# Side-chain changes in a minibinder for a streptococcal PF06279 protein

The starting design is an 80-residue minibinder that sits against a PF06279 family protein from Streptococcus, possibly just one domain of it. All structures and binding changes here come from computation, not measurement.

Target: MYQVIRMYGDLEPWWFLDDWKDDIVKVSSFENYYEALRYYKKEWLSLYKCYPQYDSRSRIMTAFWNQKDQRWCEECGDFLQQYDSIALLKNWRNIPKKWYRPGYSRRYDKTCTHPKRHKIRRKLQD

Starting binder: SNYLSKQRVLLLIPKSKRLKEKVEKGEATSEDIIPRYNFFTIIVADMKYSDDKELVEKVKNNEEFKELYKFFEEEFKKLQ

Predicted complex (target, then binder):
């Protein structure tokens, strides 16, 4: 069983802290991986149209944001960047590493003329 | 840096204090502890690659961050 989840909140989708499900705003479930992936791509394109910045990871997860979209955090004493995110999961966990898509690893800022790539630090994202 | 940021440190500290309280009451499980330790580990590992040396210095000198990291490292070891 595969899930394509939409998340909105203070953190990107790949952290999985103990309260991470609190940020989930929508769940779509699929028995077929390629149906889940097709749905992920469709929703990804919709988010891409709405946000000037994103960070896409090879594990088939993406965080989208607008720098203007911040919220006040009382316990932090500061404003926090908000992320609108999408992730493809297998049984509520990361997909197997051998299914990672290296070509999906990309960072983009529409205010730049050239898409940025993840550097040597791609090893840390897993 | 993609992992170390002021925001992530700001979030990590109060979230970790609350989880530490749950651990001390016996109300936490490995499903809580392992991801928390992993988050600390990833942030600490990313300090070597950060261009924001001022933030790195602030995190290194933050006693509360260091105490929480040590606490969850010890809890993680108990699960092994």
């Amino acid at each position: 069983m595969y899930q394509v989840i939409r998340m909105y909140g203070d953190l990107e989708p790949w952290w999985f802290l103990d309260d991470w499900k609190d940020d989930i705003v929508k769940v779509s479930s699929f028995e077929n991986y390629y149906e889940a992936l097709r749905y992920y791509k469709k929703e990804w394109l919709s988010l891409y149209k709405c946000y000037p910045q994103y960070d896409s990871r090879s594990r088939i997860m993406t965080a989208f944001w607008n720098q203007k979209d911040q919220r006040w955090c009382e316990e932090c004493g500061d404003f926090l960047q908000q992320y609108d995110s999408i992730a493809l999961l297998k049984n509520w966990r990361n997909i197997p590493k051998k299914w990672y898509r290296p070509g999906y690893s990309r960072r983009y800022d529409k205010t730049c003329t050239h898409p940025k790539r993840h550097k040597i630090r791609r090893k840390l994202q897993d | 840096s993609n992992y170390l940021s002021k925001q992530r440190v700001l979030l990590l500290i109060p979230k970790s204090k609350r989880l530490k309280e749950k651990v001390e009451k016996g109300e936490a499980t490995s499903e809580d502890i392992i991801p928390r330790y992993n988050f600390f580990t990833i942030i600490v590992a990313d300090m070597k690659y950060s261009d924001d040396k001022e933030l790195v210095e602030k995190v290194k000198n933050n006693e509360e961050f260091k105490e929480l990291y040590k606490f969850f490292e010890e809890e993680f070891k108990k699960l092994q």

On the binder's first helix, Q7, L10 and L11 meet a patch including target D10, L11, C76, L80 and Q81. Binder K6, R8, K15 and R18 form salt bridges with target D78, E12, D19 and E75, respectively. On the second helix, F39 and I42 rest against target W15, while R36 pairs with target D18.

Each candidate is compared with the parent sequence, the best design so far.

## 1. N2R, F39I and Y49D

How do these changes affect affinity for the target?

Result: No discernible effect is predicted.

On the second helix, I39 keeps the phenylalanine's contact with target L17 but loses target W15, and the binder shifts. R2 only grazes target D126, and position 49 stays clear of the interface. The starting design remains the parent.

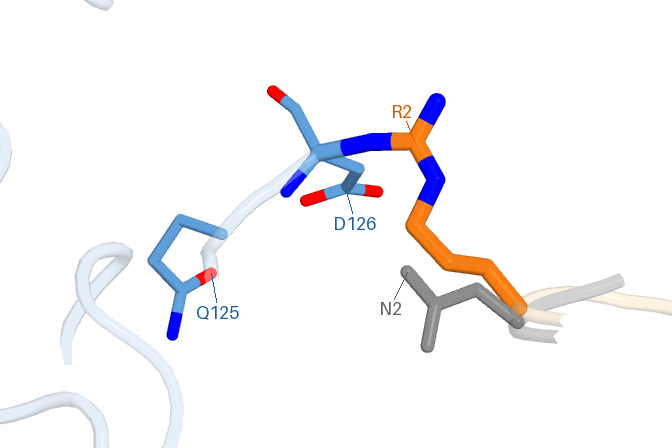
N2R near target Q125 and D126, with the old binder overlaid on the new pose, the old side chain gray, the new one orange and target residues blue. Throughout, dashed lines are the polar contacts of just the one model drawn; the text goes by what most predictions agree on, which may be fewer bonds.

## 2. Y3H and L11Y

Do Y3H and L11Y make this a weaker binder?

Result: No, predicted binding is about the same.

In the opening loop, H3 loses the tyrosine's packing on target W15 and hydrogen bond to target R57. Y11 keeps target D10 and L11 but loses L80. New contacts from binder L19 and P35, to target D18 and L17, may compensate. The parent stays.

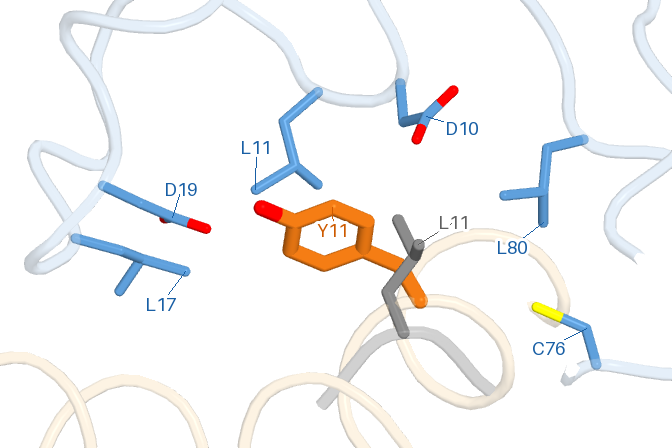
L11Y among target D10, L11, L17 and L80.

## 3. N2Q and F39R

Should we expect this pair to leave binding intact, or change it?

Result: Leave it essentially intact, by the prediction.

R39 gives up target L17 but still packs on target W15, and adds hydrogen bonds to the backbone of target W15 and F16. Arginine's long stem and polar tip plausibly allow this trade, which comes with a shifted pose. Position 2 remains free. Neither change is kept.

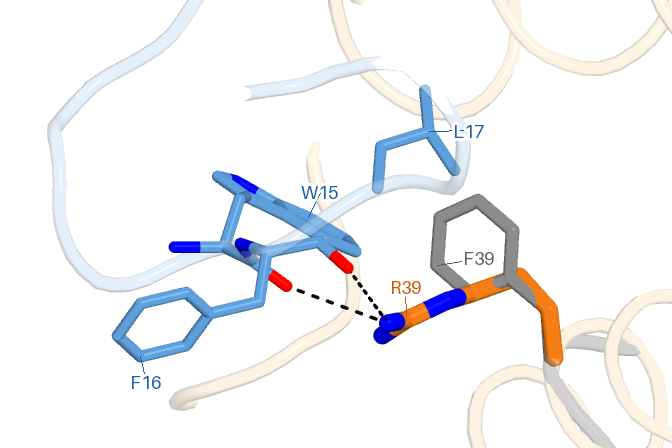
F39R beside target W15, F16 and L17, with the old binder overlaid on the new pose.

## 4. L11Q and Y49P

Does this variant hold onto the target as well as before?

Result: No, it is predicted to hold on far less well.

No reliable bound arrangement emerges. Binder L11 normally packs on target D10, L11 and L80, a largely nonpolar setting that may suit glutamine poorly. Proline could also disrupt the second helix, so the cause is ambiguous. Both changes are dropped.

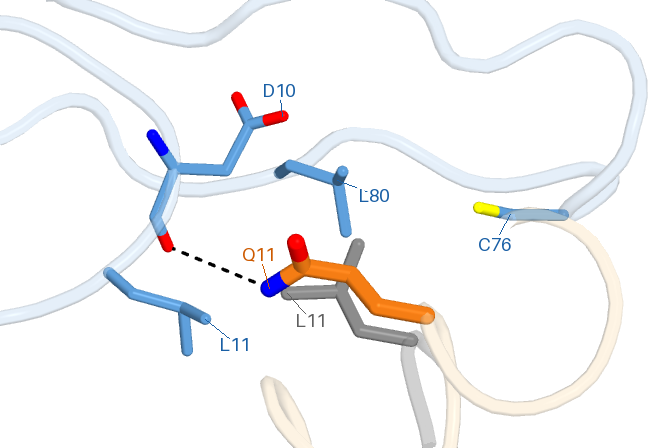
L11Q amid target D10, L11, C76 and L80.

## 5. L11D, Y49Q and D51E

What consequence do these changes have for binding?

Result: Predicted binding becomes much weaker.

The binder's placement is again uncertain. Aspartate at 11 would put a negative charge beside target D10 and against the target's leucines. Binder positions 49 and 51 have no lasting target contact in the parent, making L11D the likeliest cause. The parent stands.

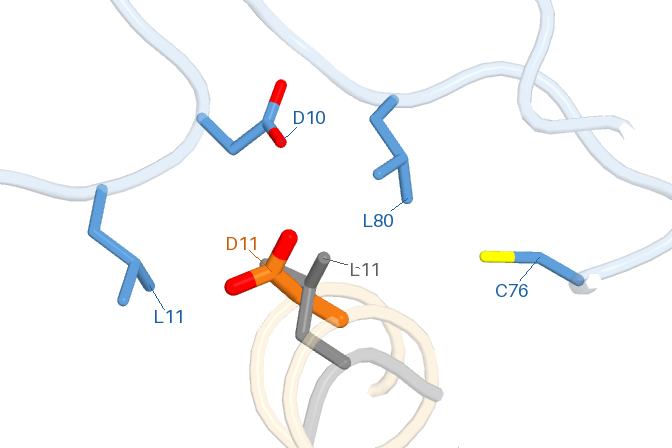
L11D amid target D10, L11, C76 and L80.

## 6. Q7K and R8T

Consider Q7K with R8T. Do they raise, lower or preserve binding?

Result: They sharply lower predicted binding.

Binder Q7 hydrogen-bonds to the backbone of target D10 and Q81 and packs on target L80 and Q81. Its amide can both donate and accept hydrogen bonds, whereas lysine only donates. R8T also removes the salt bridge to target E12. With no dependable pose, the two effects cannot be separated, and neither change is kept.

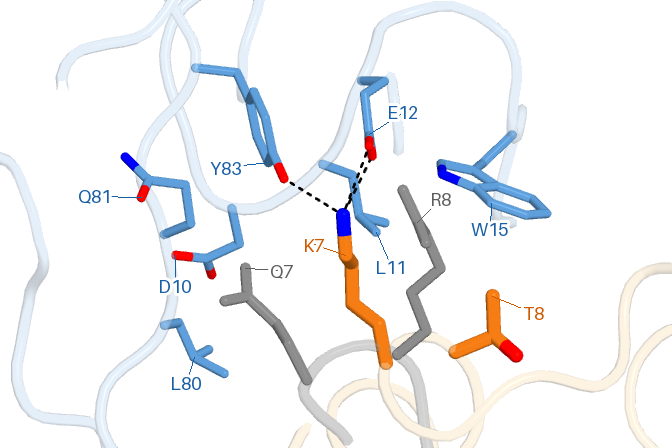
Q7K and R8T near target D10, E12, W15, L80 and Q81.

## 7. R18F, D46L and Y49W

What is the effect of these changes on affinity?

Result: Predicted affinity decreases greatly.

The complex cannot be modelled with confidence. Phenylalanine cannot replace the salt bridge from binder R18 to target E75. The other changes lie on the second helix, outside the interface, and might disturb the binder itself. The parent is retained.

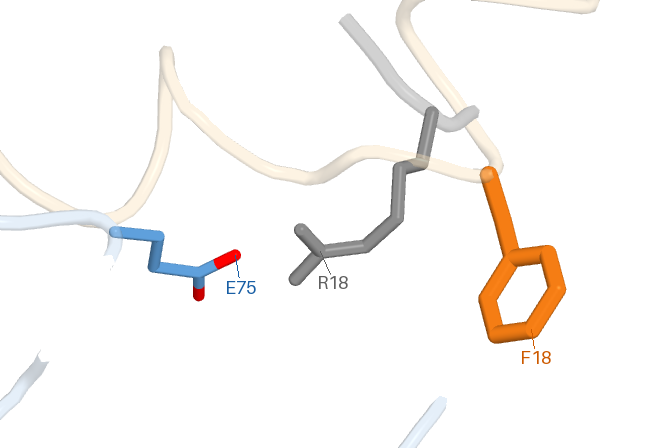
R18F near target E75, with the variant overlaid on the earlier design's pose.

## 8. N2L, P14G and L19V

Is this candidate a weaker binder?

Result: Yes, it is predicted to be weaker.

Binder P14 packs on target E75; glycine removes that surface and may loosen the first helix. In the parent, L19 only brushes target D18 and N2 has no stable contact. The new pose is too uncertain to settle the cause, and the candidate is discarded.

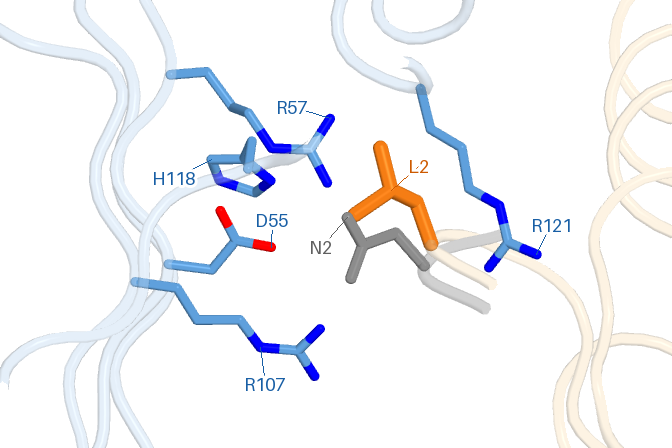
N2L near target D55, R57 and R107, with the variant overlaid on the earlier design's pose.

## 9. N2D and K6N

Should we expect these changes to alter binding?

Result: No, modelled binding stays roughly intact.

Shorter, neutral N6 loses the salt bridge to target D78 and just skims that residue. D2 makes glancing contact with target R57, R107 and Q125. The bridge appears dispensable, although the new acid near the arginines could offset its loss. The parent stays.

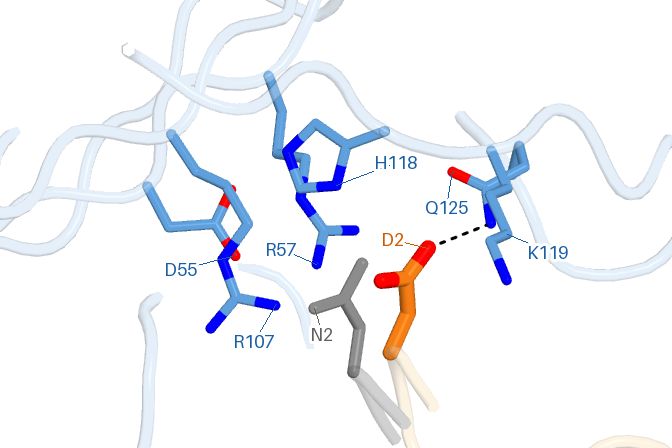
N2D near target R57, R107 and Q125.

## 10. N2S, L10F and R18K

Does this variant hold on as well as its parent?

Result: No, the predicted hold is weaker.

No convincing pose is found. Binder L10 fits against target C76 and D78, where a rigid phenyl ring may be too bulky. K18 keeps the positive charge near target E75 but has less reach, and position 2 has no contact to lose. None is carried forward.

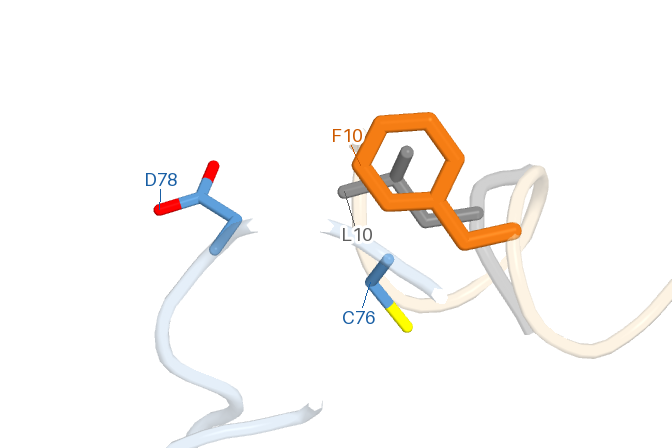
L10F beside target C76 and D78.

## 11. R8E and P35L

What follows for binding from R8E and P35L?

Result: Binding is expected to weaken.

E8 still packs on target W15, but the salt bridge is gone and an acid now lies near target E12, which may repel it. L35 packs on target D18, whereas the proline lightly touched target F16 and L17. The binder shifts, and either change could be responsible. Both are dropped.

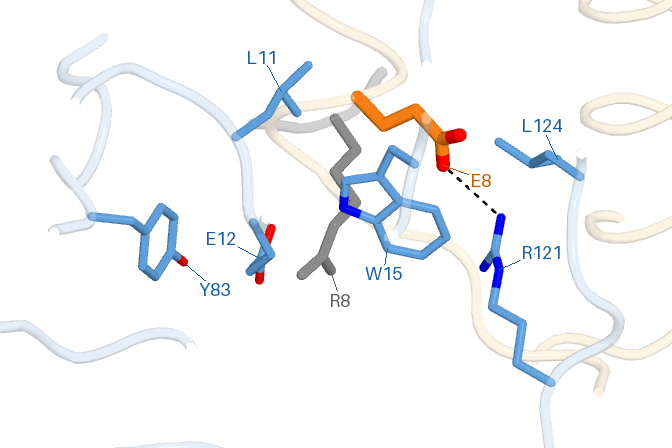
R8E near target L11, E12 and W15.

## 12. R8A and R18H

Consider R8A with R18H. Is binding raised, lowered or preserved?

Result: Predicted binding is roughly preserved.

A8 retains contact with target W15 but not E12, and H18 trades the salt bridge with target E75 for a hydrogen bond. In a shifted pose, binder K15 also loses its bridge to target D19, while binder S5, Q7 and L10 gain packing. The bridge at position 8 thus seems optional. The parent stands.

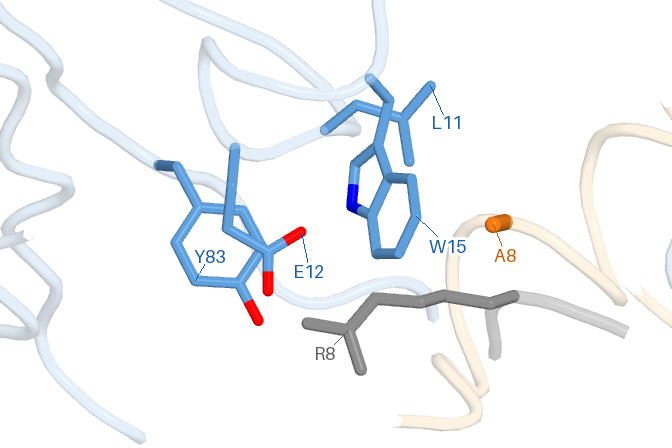
R8A near target L11, E12 and W15.

## 13. Q7Y and S50Y

How does affinity respond to these two tyrosines?

Result: Predicted affinity falls steeply.

The binder has no well-defined placement. A large ring at 7 probably cannot reproduce glutamine's hydrogen bonds to the backbone of target D10 and Q81. Binder S50 lies in a loop clear of the target, so suspicion falls mainly on Q7Y. Neither is kept.

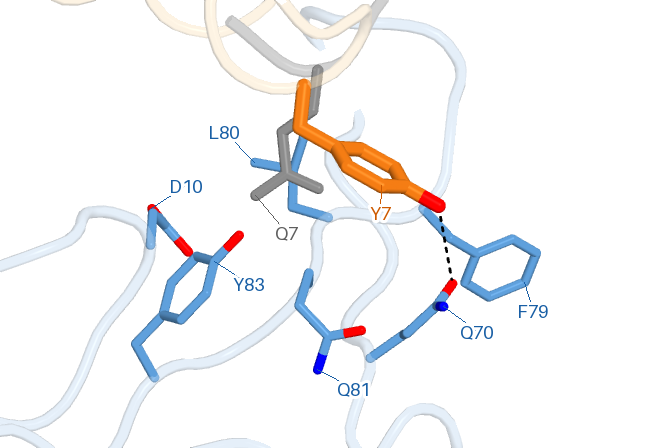
Q7Y among target D10, L80, Q81 and Y83.

## 14. Y3F and R18K

Do Y3F and R18K weaken the binder?

Result: No, computed binding is about unchanged.

F3 keeps target W15 but lacks the hydroxyl that bonds to target R57. K18 no longer holds target E75, while binder L19 gains packing on target D18. Neither lost interaction looks essential, which points toward L10F as the problem in candidate 10. The parent stays.

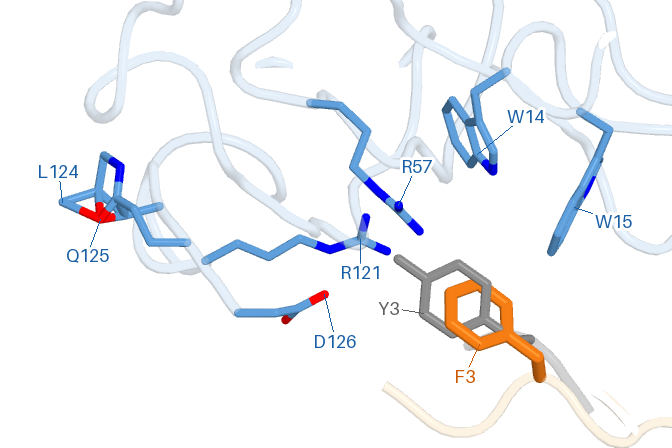
Y3F near target W14, W15 and R57.

## 15. R8N and P14K

Should we expect this pair to leave binding intact, or change it?

Result: Change it for the better, according to the prediction.

K14 packs on target C73 as well as the proline's partner, E75. Lysine suits a helix better than proline, and its charge complements this acidic area. N8 loses the bridge to target E12 and only grazes target L11 and W15, while binder K15 gains target L17. Neither change is tested alone; together they become the parent sequence.

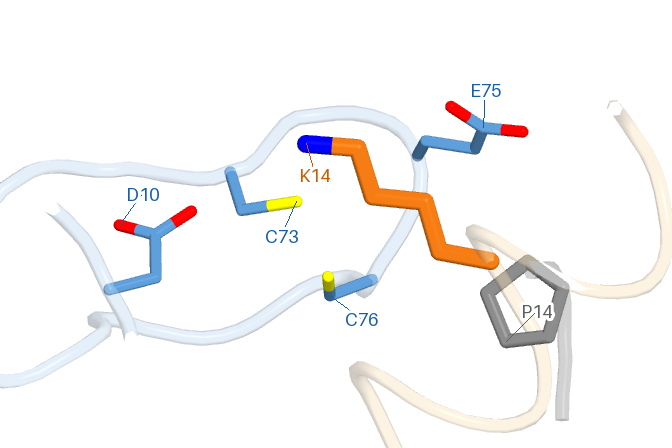
P14K beside target D10, C73, E75 and C76.

## 16. R36I, I42A and D51E

Does this variant hold on as well as the new parent?

Result: Yes, and it is predicted to hold on far better.

I36 exchanges a salt bridge with target D18 for nonpolar packing on target L17. Binder K22 takes over the bridge, L19 packs on target D18, and binder D32 no longer holds its negative charge close to that acid. A42 packs on target W15, which I42 does not steadily touch in this parent. E51 remains clear of the target.

A closer fit and better charge pairing plausibly explain the gain, though no single change can claim it. All three enter the parent sequence.

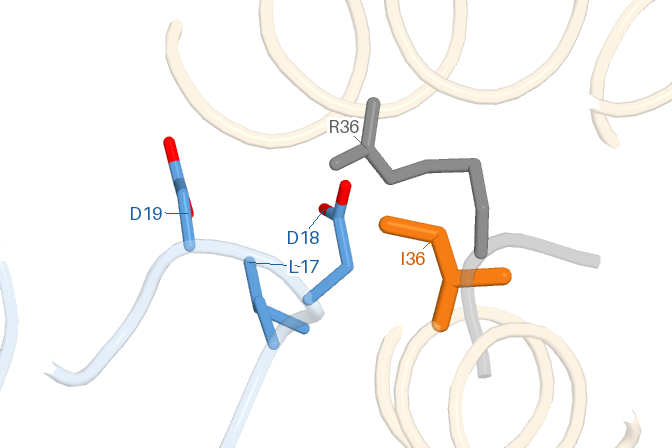
R36I beside target L17, D18 and D19.

## 17. S1Q, Y3I and L11Y

What consequence does this combination have for binding?

Result: Modelled binding becomes weaker.

Q1 and I3 both pack on target W15, but position 3 loses target R57. Y11 swaps target L80 for L17. The pose shifts: binder K14 gains a bridge to target D10, but K15's packing on target L17 and the hold of L19 and K22 on target D18 disappear. Since candidate 2 tolerates L11Y, the cost may depend on context. The parent is retained.

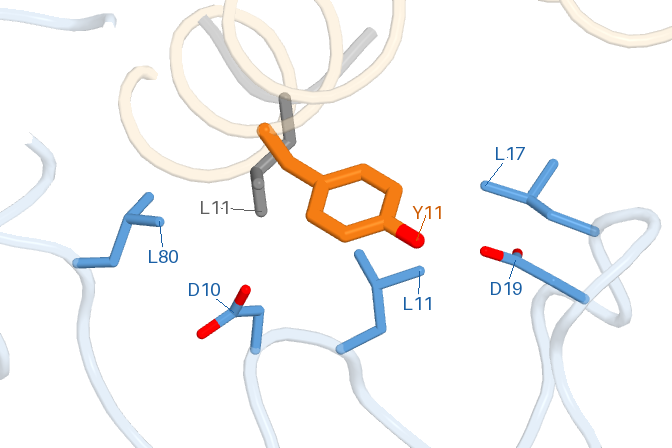
L11Y among target D10, L11, L17 and L80.

## 18. K6F, Q7E and R18L

Consider these changes together. Do they raise, lower or preserve binding?

Result: They greatly lower predicted binding.

No trustworthy pose remains. The bridges to target D78 and E75 are no longer possible, and the charge added at 7 faces an acidic surface. Glutamate has glutamine's shape but cannot donate hydrogen bonds to backbone carbonyls. The losses may compound, and the parent stands.

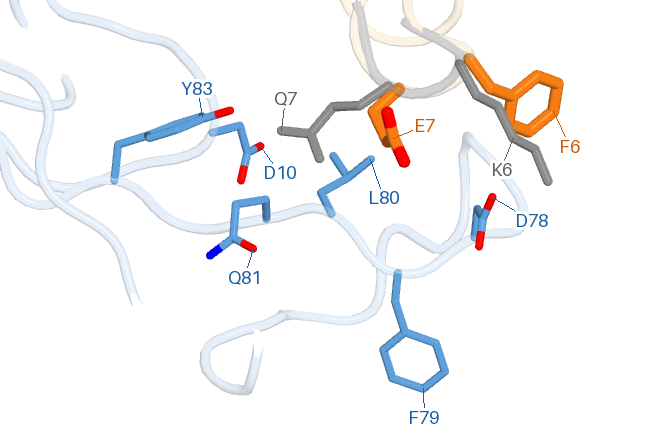
Q7E and K6F near target D10, D78, L80 and Q81, with the variant overlaid on the earlier design's pose.

## The best design and what the target wants

Candidate 16 is the best overall, carrying R8N, P14K, R36I, I42A and D51E. Its interface is modelled with confidence, and its predicted binding is far better than the starting design's.

Final binder: SNYLSKQNVLLLIKKSKRLKEKVEKGEATSEDIIPIYNFFTAIVADMKYSEDKELVEKVKNNEEFKELYKFFEEEFKKLQ

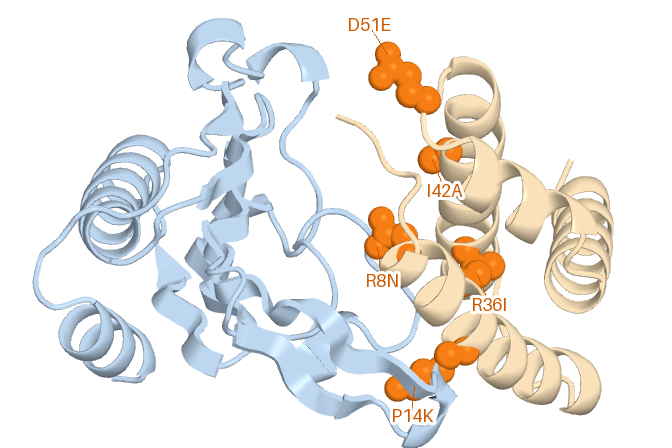
The final complex, with the target pale blue, the binder pale orange and side chains that differ from the start as orange spheres.

On the first helix, the predictions favor glutamine at 7, bonded to the backbone of target D10 and Q81, with leucines at 10 and 11 against target C76, L11 and L80. Every candidate replacing Q7, or putting glutamine or aspartate at 11, fares far worse, though each carries other changes too.

Over target W15, F16 and L17, the predictions favor a nonpolar face from binder P35, I36, F39 and a small A42, joined by Y3 from the opening loop. Positions 3 and 39 allow some variety.

Around these patches, the favored design places binder K6, K14, K15, R18 and K22 near target D78, E75, D19 and D18, and pairs binder E31 with target R93. Individual salt bridges are often expendable, and a small neutral residue can serve at 8.

The predictions suggest avoiding acids at binder positions 7, 8 and 11, a bulky ring at 10, glycine at 14 and nonpolar replacements at 18, with the caution that each is seen only in combination.